Student: The target is an HTH marR-type domain-containing protein from Alcaligenaceae.

Its sequence is: MSSKRRPFFYIHQLEQLVRLQLESTLNPLGITAGQYMILSLISRHEPISSAELSRLVKITAQSMGEFIKYLERKDWILRREDPGNKRVLLIETTVAGRVLLRQCEQEVDNLEKEFFKSVSAQEMTLLEGILKKLSAGQH

The starting nanobody, numbered sequentially along the chain, is: EVQLVESGGGVVQPGGSLRLSCVASRIIKRMNVAAWYRQTPGNQRDWLATISYKGLTGYADSVKGRFTVSRDNAKNTVYLQMNSLRPEDTALYYCRDHVNDYWGQGTLVTVSS

Tutor: Every structure and binding outcome here is a computed prediction, not a measurement.

Student: The first step is N32→Q in the binder. Is that a gain or a loss for binding?

Tutor: Seemingly neither; the prediction is a wash. N32, in CDR1, rests against the target's P28 and hydrogen-bonds to its backbone. The longer glutamine loses that bond but reaches the target's L29 as well, which may compensate. The parent sequence, meaning the best design so far, keeps N32.

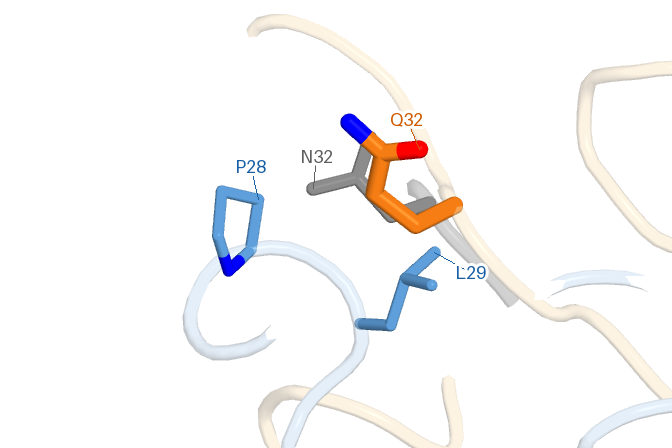
Binder replacement N32→Q beside target P28 and L29, with the old side chain gray, the new one orange and the target residues blue. Here and below, any dashes link polar atoms that lie close in one sampled model; the discussion ignores those that don't recur across predictions.

Student: Is the R96→T variant worse at binding than the parent sequence?

Tutor: Yes, it is predicted to be worse. R96, in CDR3, forms a salt bridge with the target's D75 and a hydrogen bond to the backbone of its R73. The variant cannot be placed reliably on the target, so its contacts are unknown, but threonine may be too short to reach this patch. R96 stays.

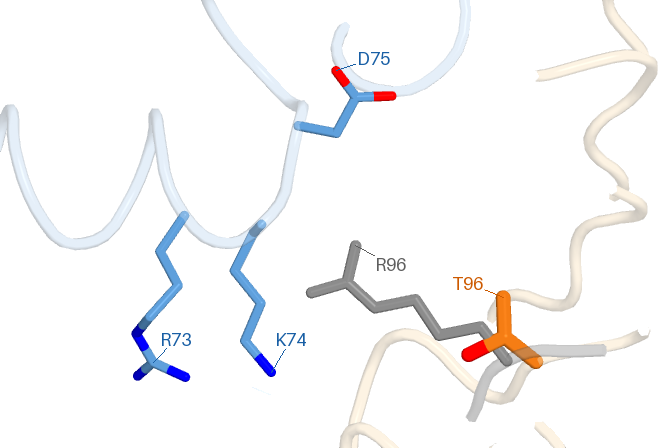
Binder replacement R96→T with target R73, K74 and D75.

Student: What is the expected binding outcome of Y53→L?

Tutor: Probably unchanged binding. Y53, in CDR2, has no consistent contact with the target in this design, and leucine only grazes the target's Q103. There seems to be little to lose or gain, and the replacement is not kept.

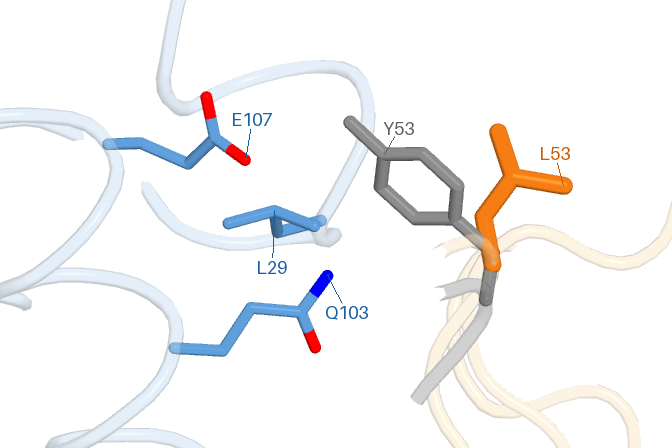
Binder replacement Y53→L with target L29, Q103 and E107.

Student: Does binding rise after G58→V?

Tutor: No, predicted binding falls. G58, in CDR2, just brushes the target's V95 and V99, and with valine there is no dependable bound arrangement. Glycine has no side chain, so it may let the binder approach this helix in a way that a branched residue hinders. G58 stays.

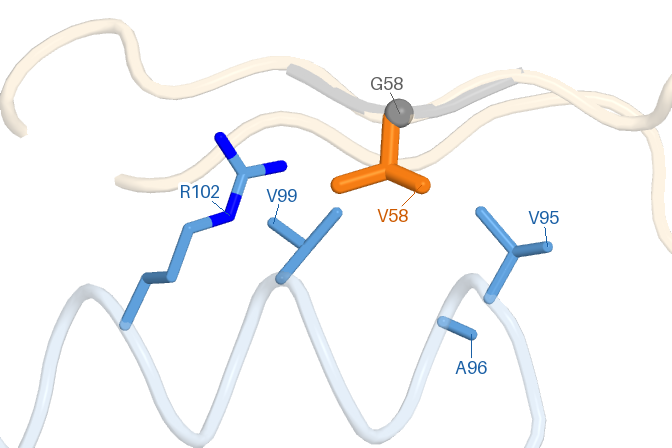
Binder replacement G58→V, laid onto the earlier design's pose, with target V95, A96, V99 and R102.

Student: Does the N32→Y variant show enhanced affinity over the parent sequence?

Tutor: No, the modelled affinity is comparable. Like glutamine, tyrosine gives up the hydrogen bond to the target's P28 backbone and lies against both P28 and L29. The trade again looks even, so N32 remains.

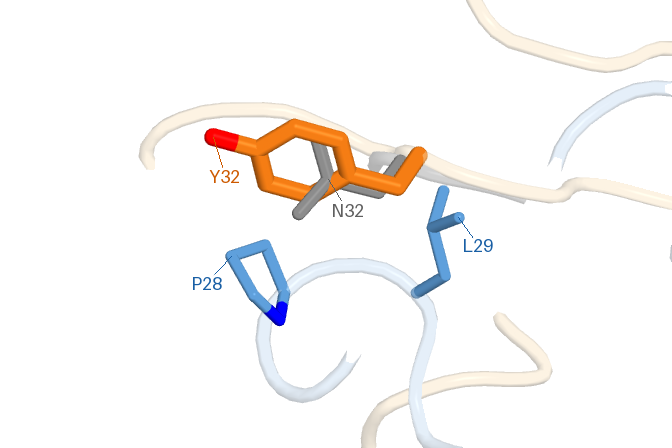
Binder replacement N32→Y beside target P28 and L29.

Student: Is R96→N a favourable change for binding the target?

Tutor: No, it is predicted to be unfavourable. Asparagine can form hydrogen bonds, but it lacks the length and charge with which arginine engages the target's R73 backbone and D75. The variant's position on the target is uncertain. A short polar side chain appears insufficient, and R96 is retained.

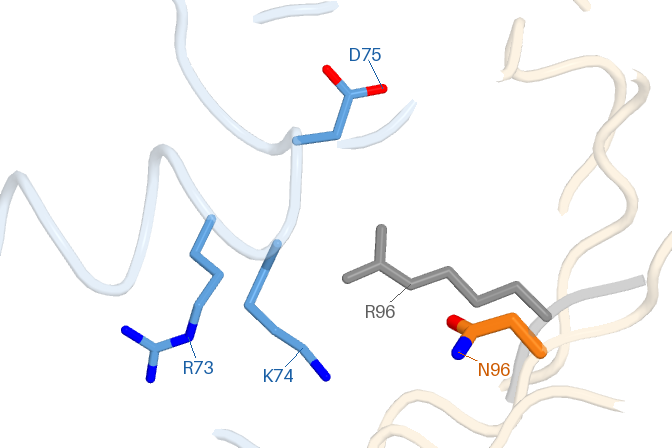
Binder replacement R96→N with target R73, K74 and D75.

Student: Is T50→M a gain or a loss?

Tutor: A predicted gain. T50, in CDR2, contacts only the target's V99, whereas methionine spreads across A96, V99 and L100. These residues form a nonpolar patch on a helix, and a long, flexible, nonpolar side chain probably shields more of it from water. M50 joins the parent sequence.

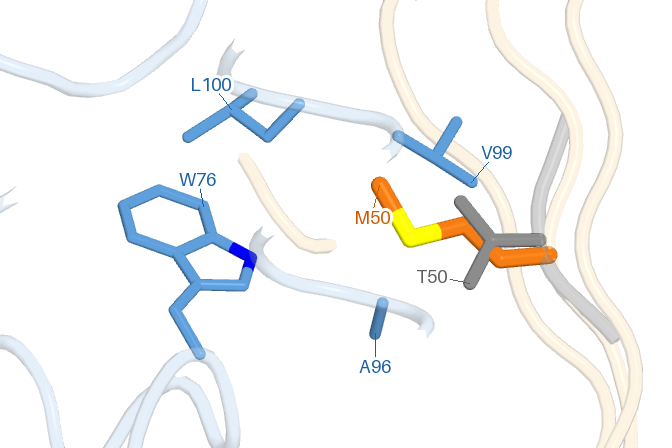
Binder replacement T50→M with target W76, A96, V99 and L100.

Student: Is the N32→K variant worse at binding than this new parent sequence?

Tutor: Yes, worse in the prediction. Asparagine has its hydrogen bond and packing at the target's P28, while the lysine variant has no trustworthy placement. One possibility is that a charge sits poorly beside the target's nonpolar P28 and L29. The replacement is dropped.

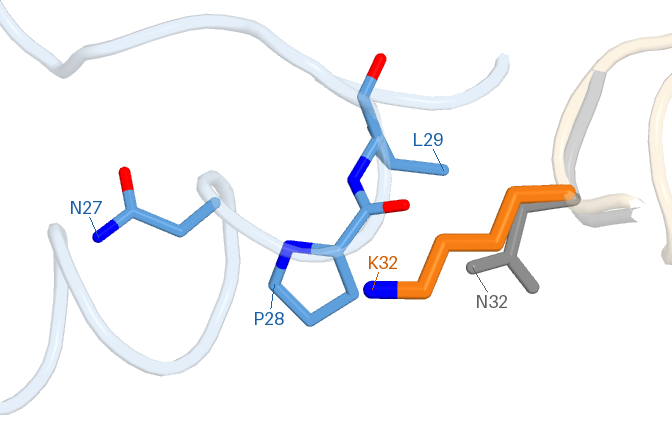
Binder replacement N32→K, laid onto the earlier design's pose, with target N27, P28 and L29.

Student: What outcome is expected from K54→F?

Tutor: Binding is expected to be greatly diminished. K54, in CDR2, makes a salt bridge with the target's E107, and with phenylalanine no clear binding mode emerges. The ring cannot pair with a negative charge and probably suits this polar stretch of helix poorly. K54 stays.

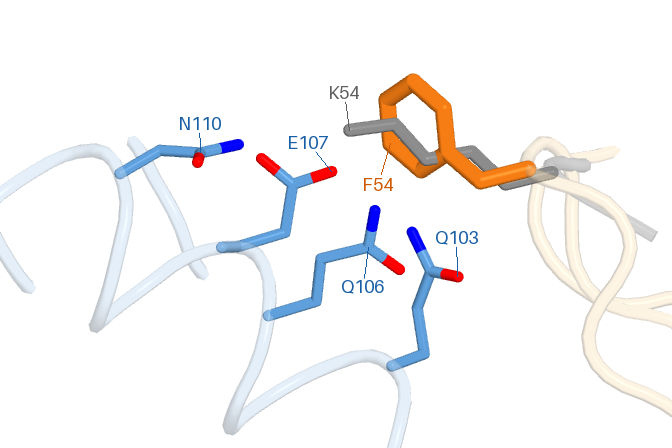
Binder replacement K54→F with target Q103, Q106, E107 and N110.

Student: Does binding rise after R96→P?

Tutor: No, computed binding falls sharply. Proline cannot reproduce arginine's bonds to the target's R73 and D75, and the complex is too uncertain to read new contacts from. Proline also restricts the backbone and removes its amide hydrogen, so it may distort the base of CDR3. The parent sequence is unchanged.

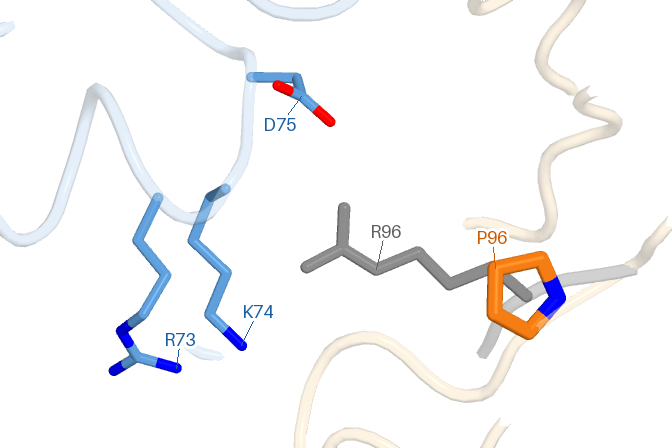
Binder replacement R96→P, laid onto the earlier design's pose, with target R73, K74 and D75.

Student: Does N32→F enhance affinity over the parent sequence?

Tutor: No, predicted affinity is diminished. Phenylalanine still leans on the target's P28, but it loses the backbone hydrogen bond without picking up L29, as glutamine and tyrosine do. That may explain the difference, although those two are judged against an earlier parent sequence. N32 stays.

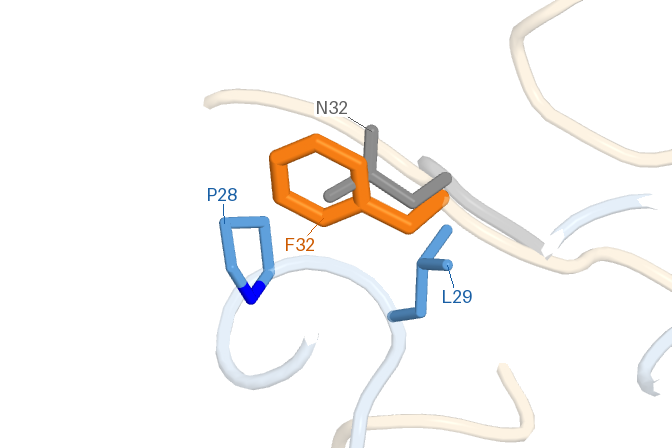
Binder replacement N32→F beside target P28 and L29.

Student: Is H98→D a favourable change?

Tutor: No, it is modelled as strongly unfavourable. H98, in CDR3, hydrogen-bonds through its backbone to the target's K74, and the aspartate variant finds no reliable fit. An acid near a lysine might sound attractive, and a backbone bond could in principle survive, so this contact alone does not explain the loss. Histidine may help shape the loop, and it is retained.

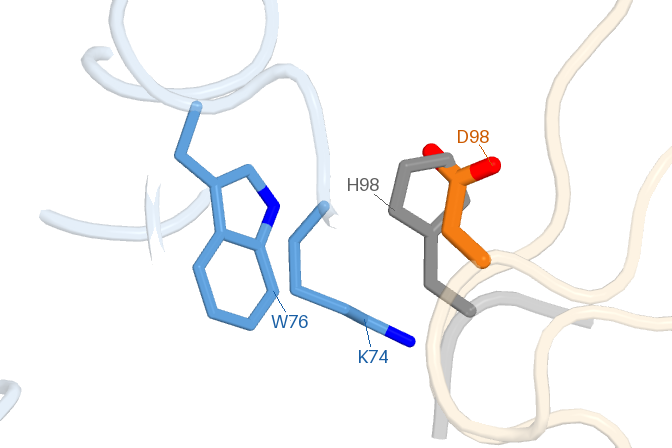
Binder replacement H98→D with target K74 and W76.

Student: Is S52→T a gain or a loss for binding?

Tutor: A large predicted gain. Serine and threonine at this CDR2 position both hydrogen-bond to the target's Q103 and pack against it. The new contacts appear elsewhere: the binder's V33 now meets target L100, and the binder's Y53 rests on target L29 and hydrogen-bonds to E107. Threonine keeps the hydroxyl and adds a methyl group, whose branching may steady the loop and settle nearby residues onto the target. T52 is carried forward alongside M50.

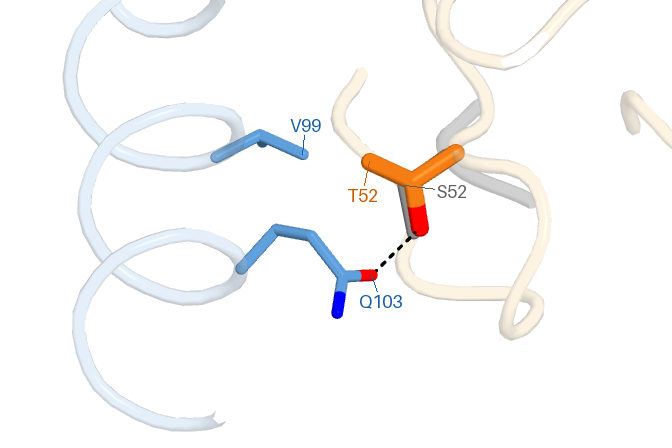
Binder replacement S52→T with target V99 and Q103.

Student: Is the T57→S variant worse than the updated parent sequence?

Tutor: No, their predicted binding is comparable. T57, in CDR2, only skims the target's V99 and R102, and serine skims V99 alone. The methyl group seems to matter little at this position, and T57 remains.

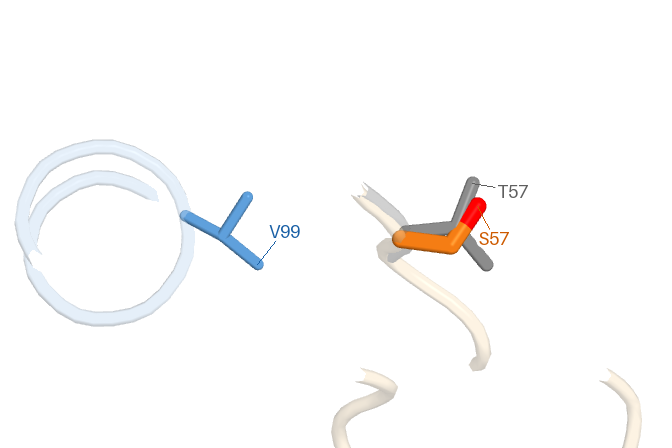
Binder replacement T57→S beside target V99.

Student: What is the expected outcome of G58→L?

Tutor: Much weaker binding, by the prediction. Where glycine lightly touches target V95 and V99, leucine presses on V99, L100 and Q103, and the binder shifts. Its W47, T52 and H98 gain packing against target V99, L29 and K74, respectively. However, its N32 loses the hydrogen bond to target P28, its V33 leaves L100, and its M50 leaves A96. The added bulk appears to force a poorer overall fit despite the new contacts. G58 stays.

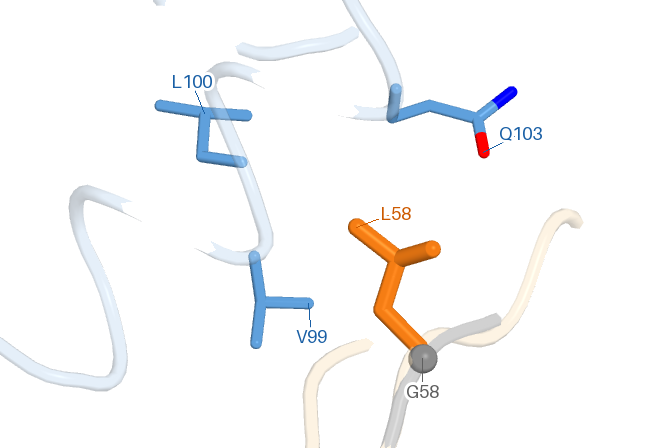
Binder replacement G58→L, with the old binder laid onto the new pose, beside target V99, L100 and Q103.

Student: Does binding rise after R96→Y?

Tutor: No, modelled binding stays about flat. Tyrosine gives up the bonds to the target's R73 and D75 and makes only glancing contact with K74, while the binder's D101 stops packing against that lysine. The contacts do not explain why this is tolerated. A large side chain may fill space that threonine, asparagine and proline cannot, or the parent sequence with M50 and T52 may depend less on this patch. R96 is kept.

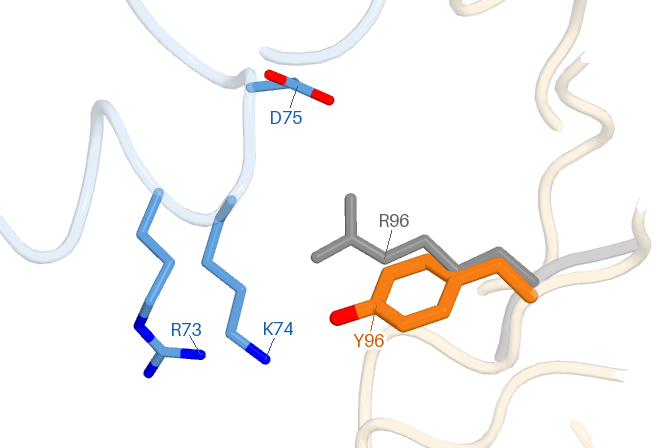
Binder replacement R96→Y with target R73, K74 and D75.

Student: With M50 and T52 present, does G58→V enhance affinity?

Tutor: No, computed affinity is greatly diminished. Valine turns glycine's faint contacts with target V95 and V99 into fuller packing, but the binder's V33 loses its contact with target L100. Leucine costs that same contact, which suggests that a bulky residue here disturbs the fit elsewhere. G58 stays again.

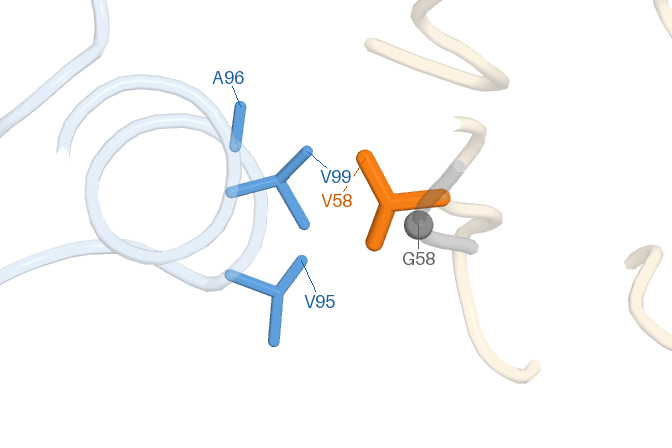
Binder replacement G58→V with target V95, A96 and V99.

Student: Is Y53→V favourable for binding?

Tutor: It is predicted to be neutral. Valine loses tyrosine's hydrogen bond to target E107 and its packing against L29, and only brushes L29 and Q103. The contacts do not show why this costs so little, but it cautions against crediting Y53 with the gain from S52→T. Y53 remains.

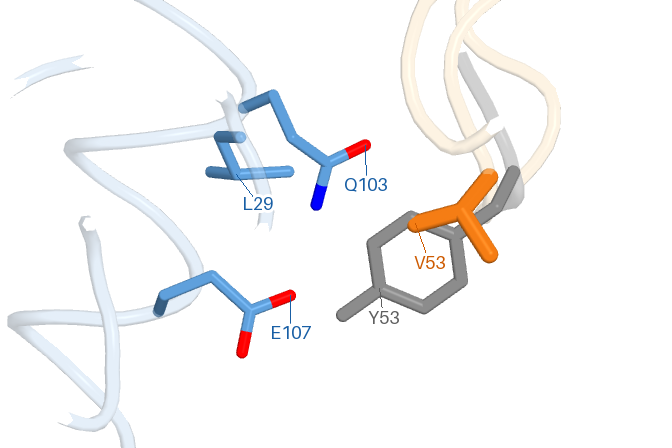
Binder replacement Y53→V with target L29, Q103 and E107.

Student: Which design is best overall?

Tutor: The one carrying T50→M and S52→T. It is predicted to bind far better than the starting nanobody, and its interface is modelled with confidence.

Its sequence is: EVQLVESGGGVVQPGGSLRLSCVASRIIKRMNVAAWYRQTPGNQRDWLAMITYKGLTGYADSVKGRFTVSRDNAKNTVYLQMNSLRPEDTALYYCRDHVNDYWGQGTLVTVSS

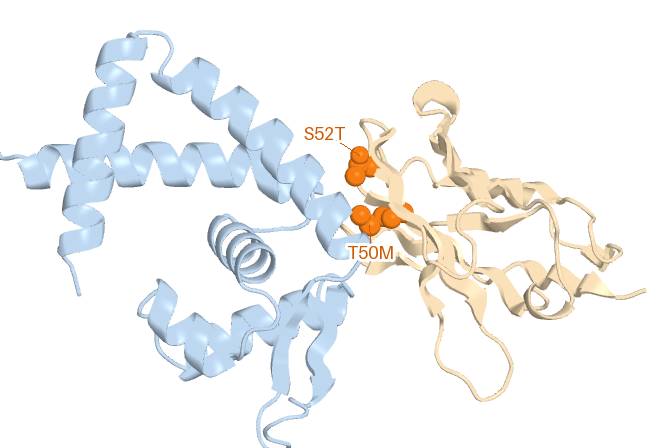
The whole final complex, with the target pale blue, the binder pale orange and the side chains from T50→M and S52→T as orange spheres.

Student: What does this target want from a binder?

Tutor: The predictions favour nonpolar cover for the target's V95, A96, V99 and L100, supplied by the binder's W47, V33 and a long, flexible M50. Beside that patch, they favour threonine over serine at binder position 52, hydrogen-bonded to target Q103, with the binder's L56 lying against R102 and Q103. Lysine is preferred to phenylalanine at 54, although in the final design it packs against target Q103 and no longer bridges to E107.

The target's R73, K74 and D75 take polar and charged partners: the binder's Y37 and R96 bond to D75, its H98 to K74, and its D101 to R73 and K74. Near target P28, the binder's V99 provides packing and its N32 a hydrogen bond. Of these binder residues, V33, Y37, W47, L56, V99 and D101 are never replaced, so their roles rest on modelled contacts alone.

In the parent sequences where they are tried, the predictions tolerate glutamine or tyrosine at binder position 32, leucine or valine at 53, serine at 57 and tyrosine at 96. They disfavour lysine or phenylalanine at 32, aspartate at 98, and threonine, asparagine or proline at 96. At 58 they favour keeping glycine, since valine and leucine lower predicted binding even when they add local contacts.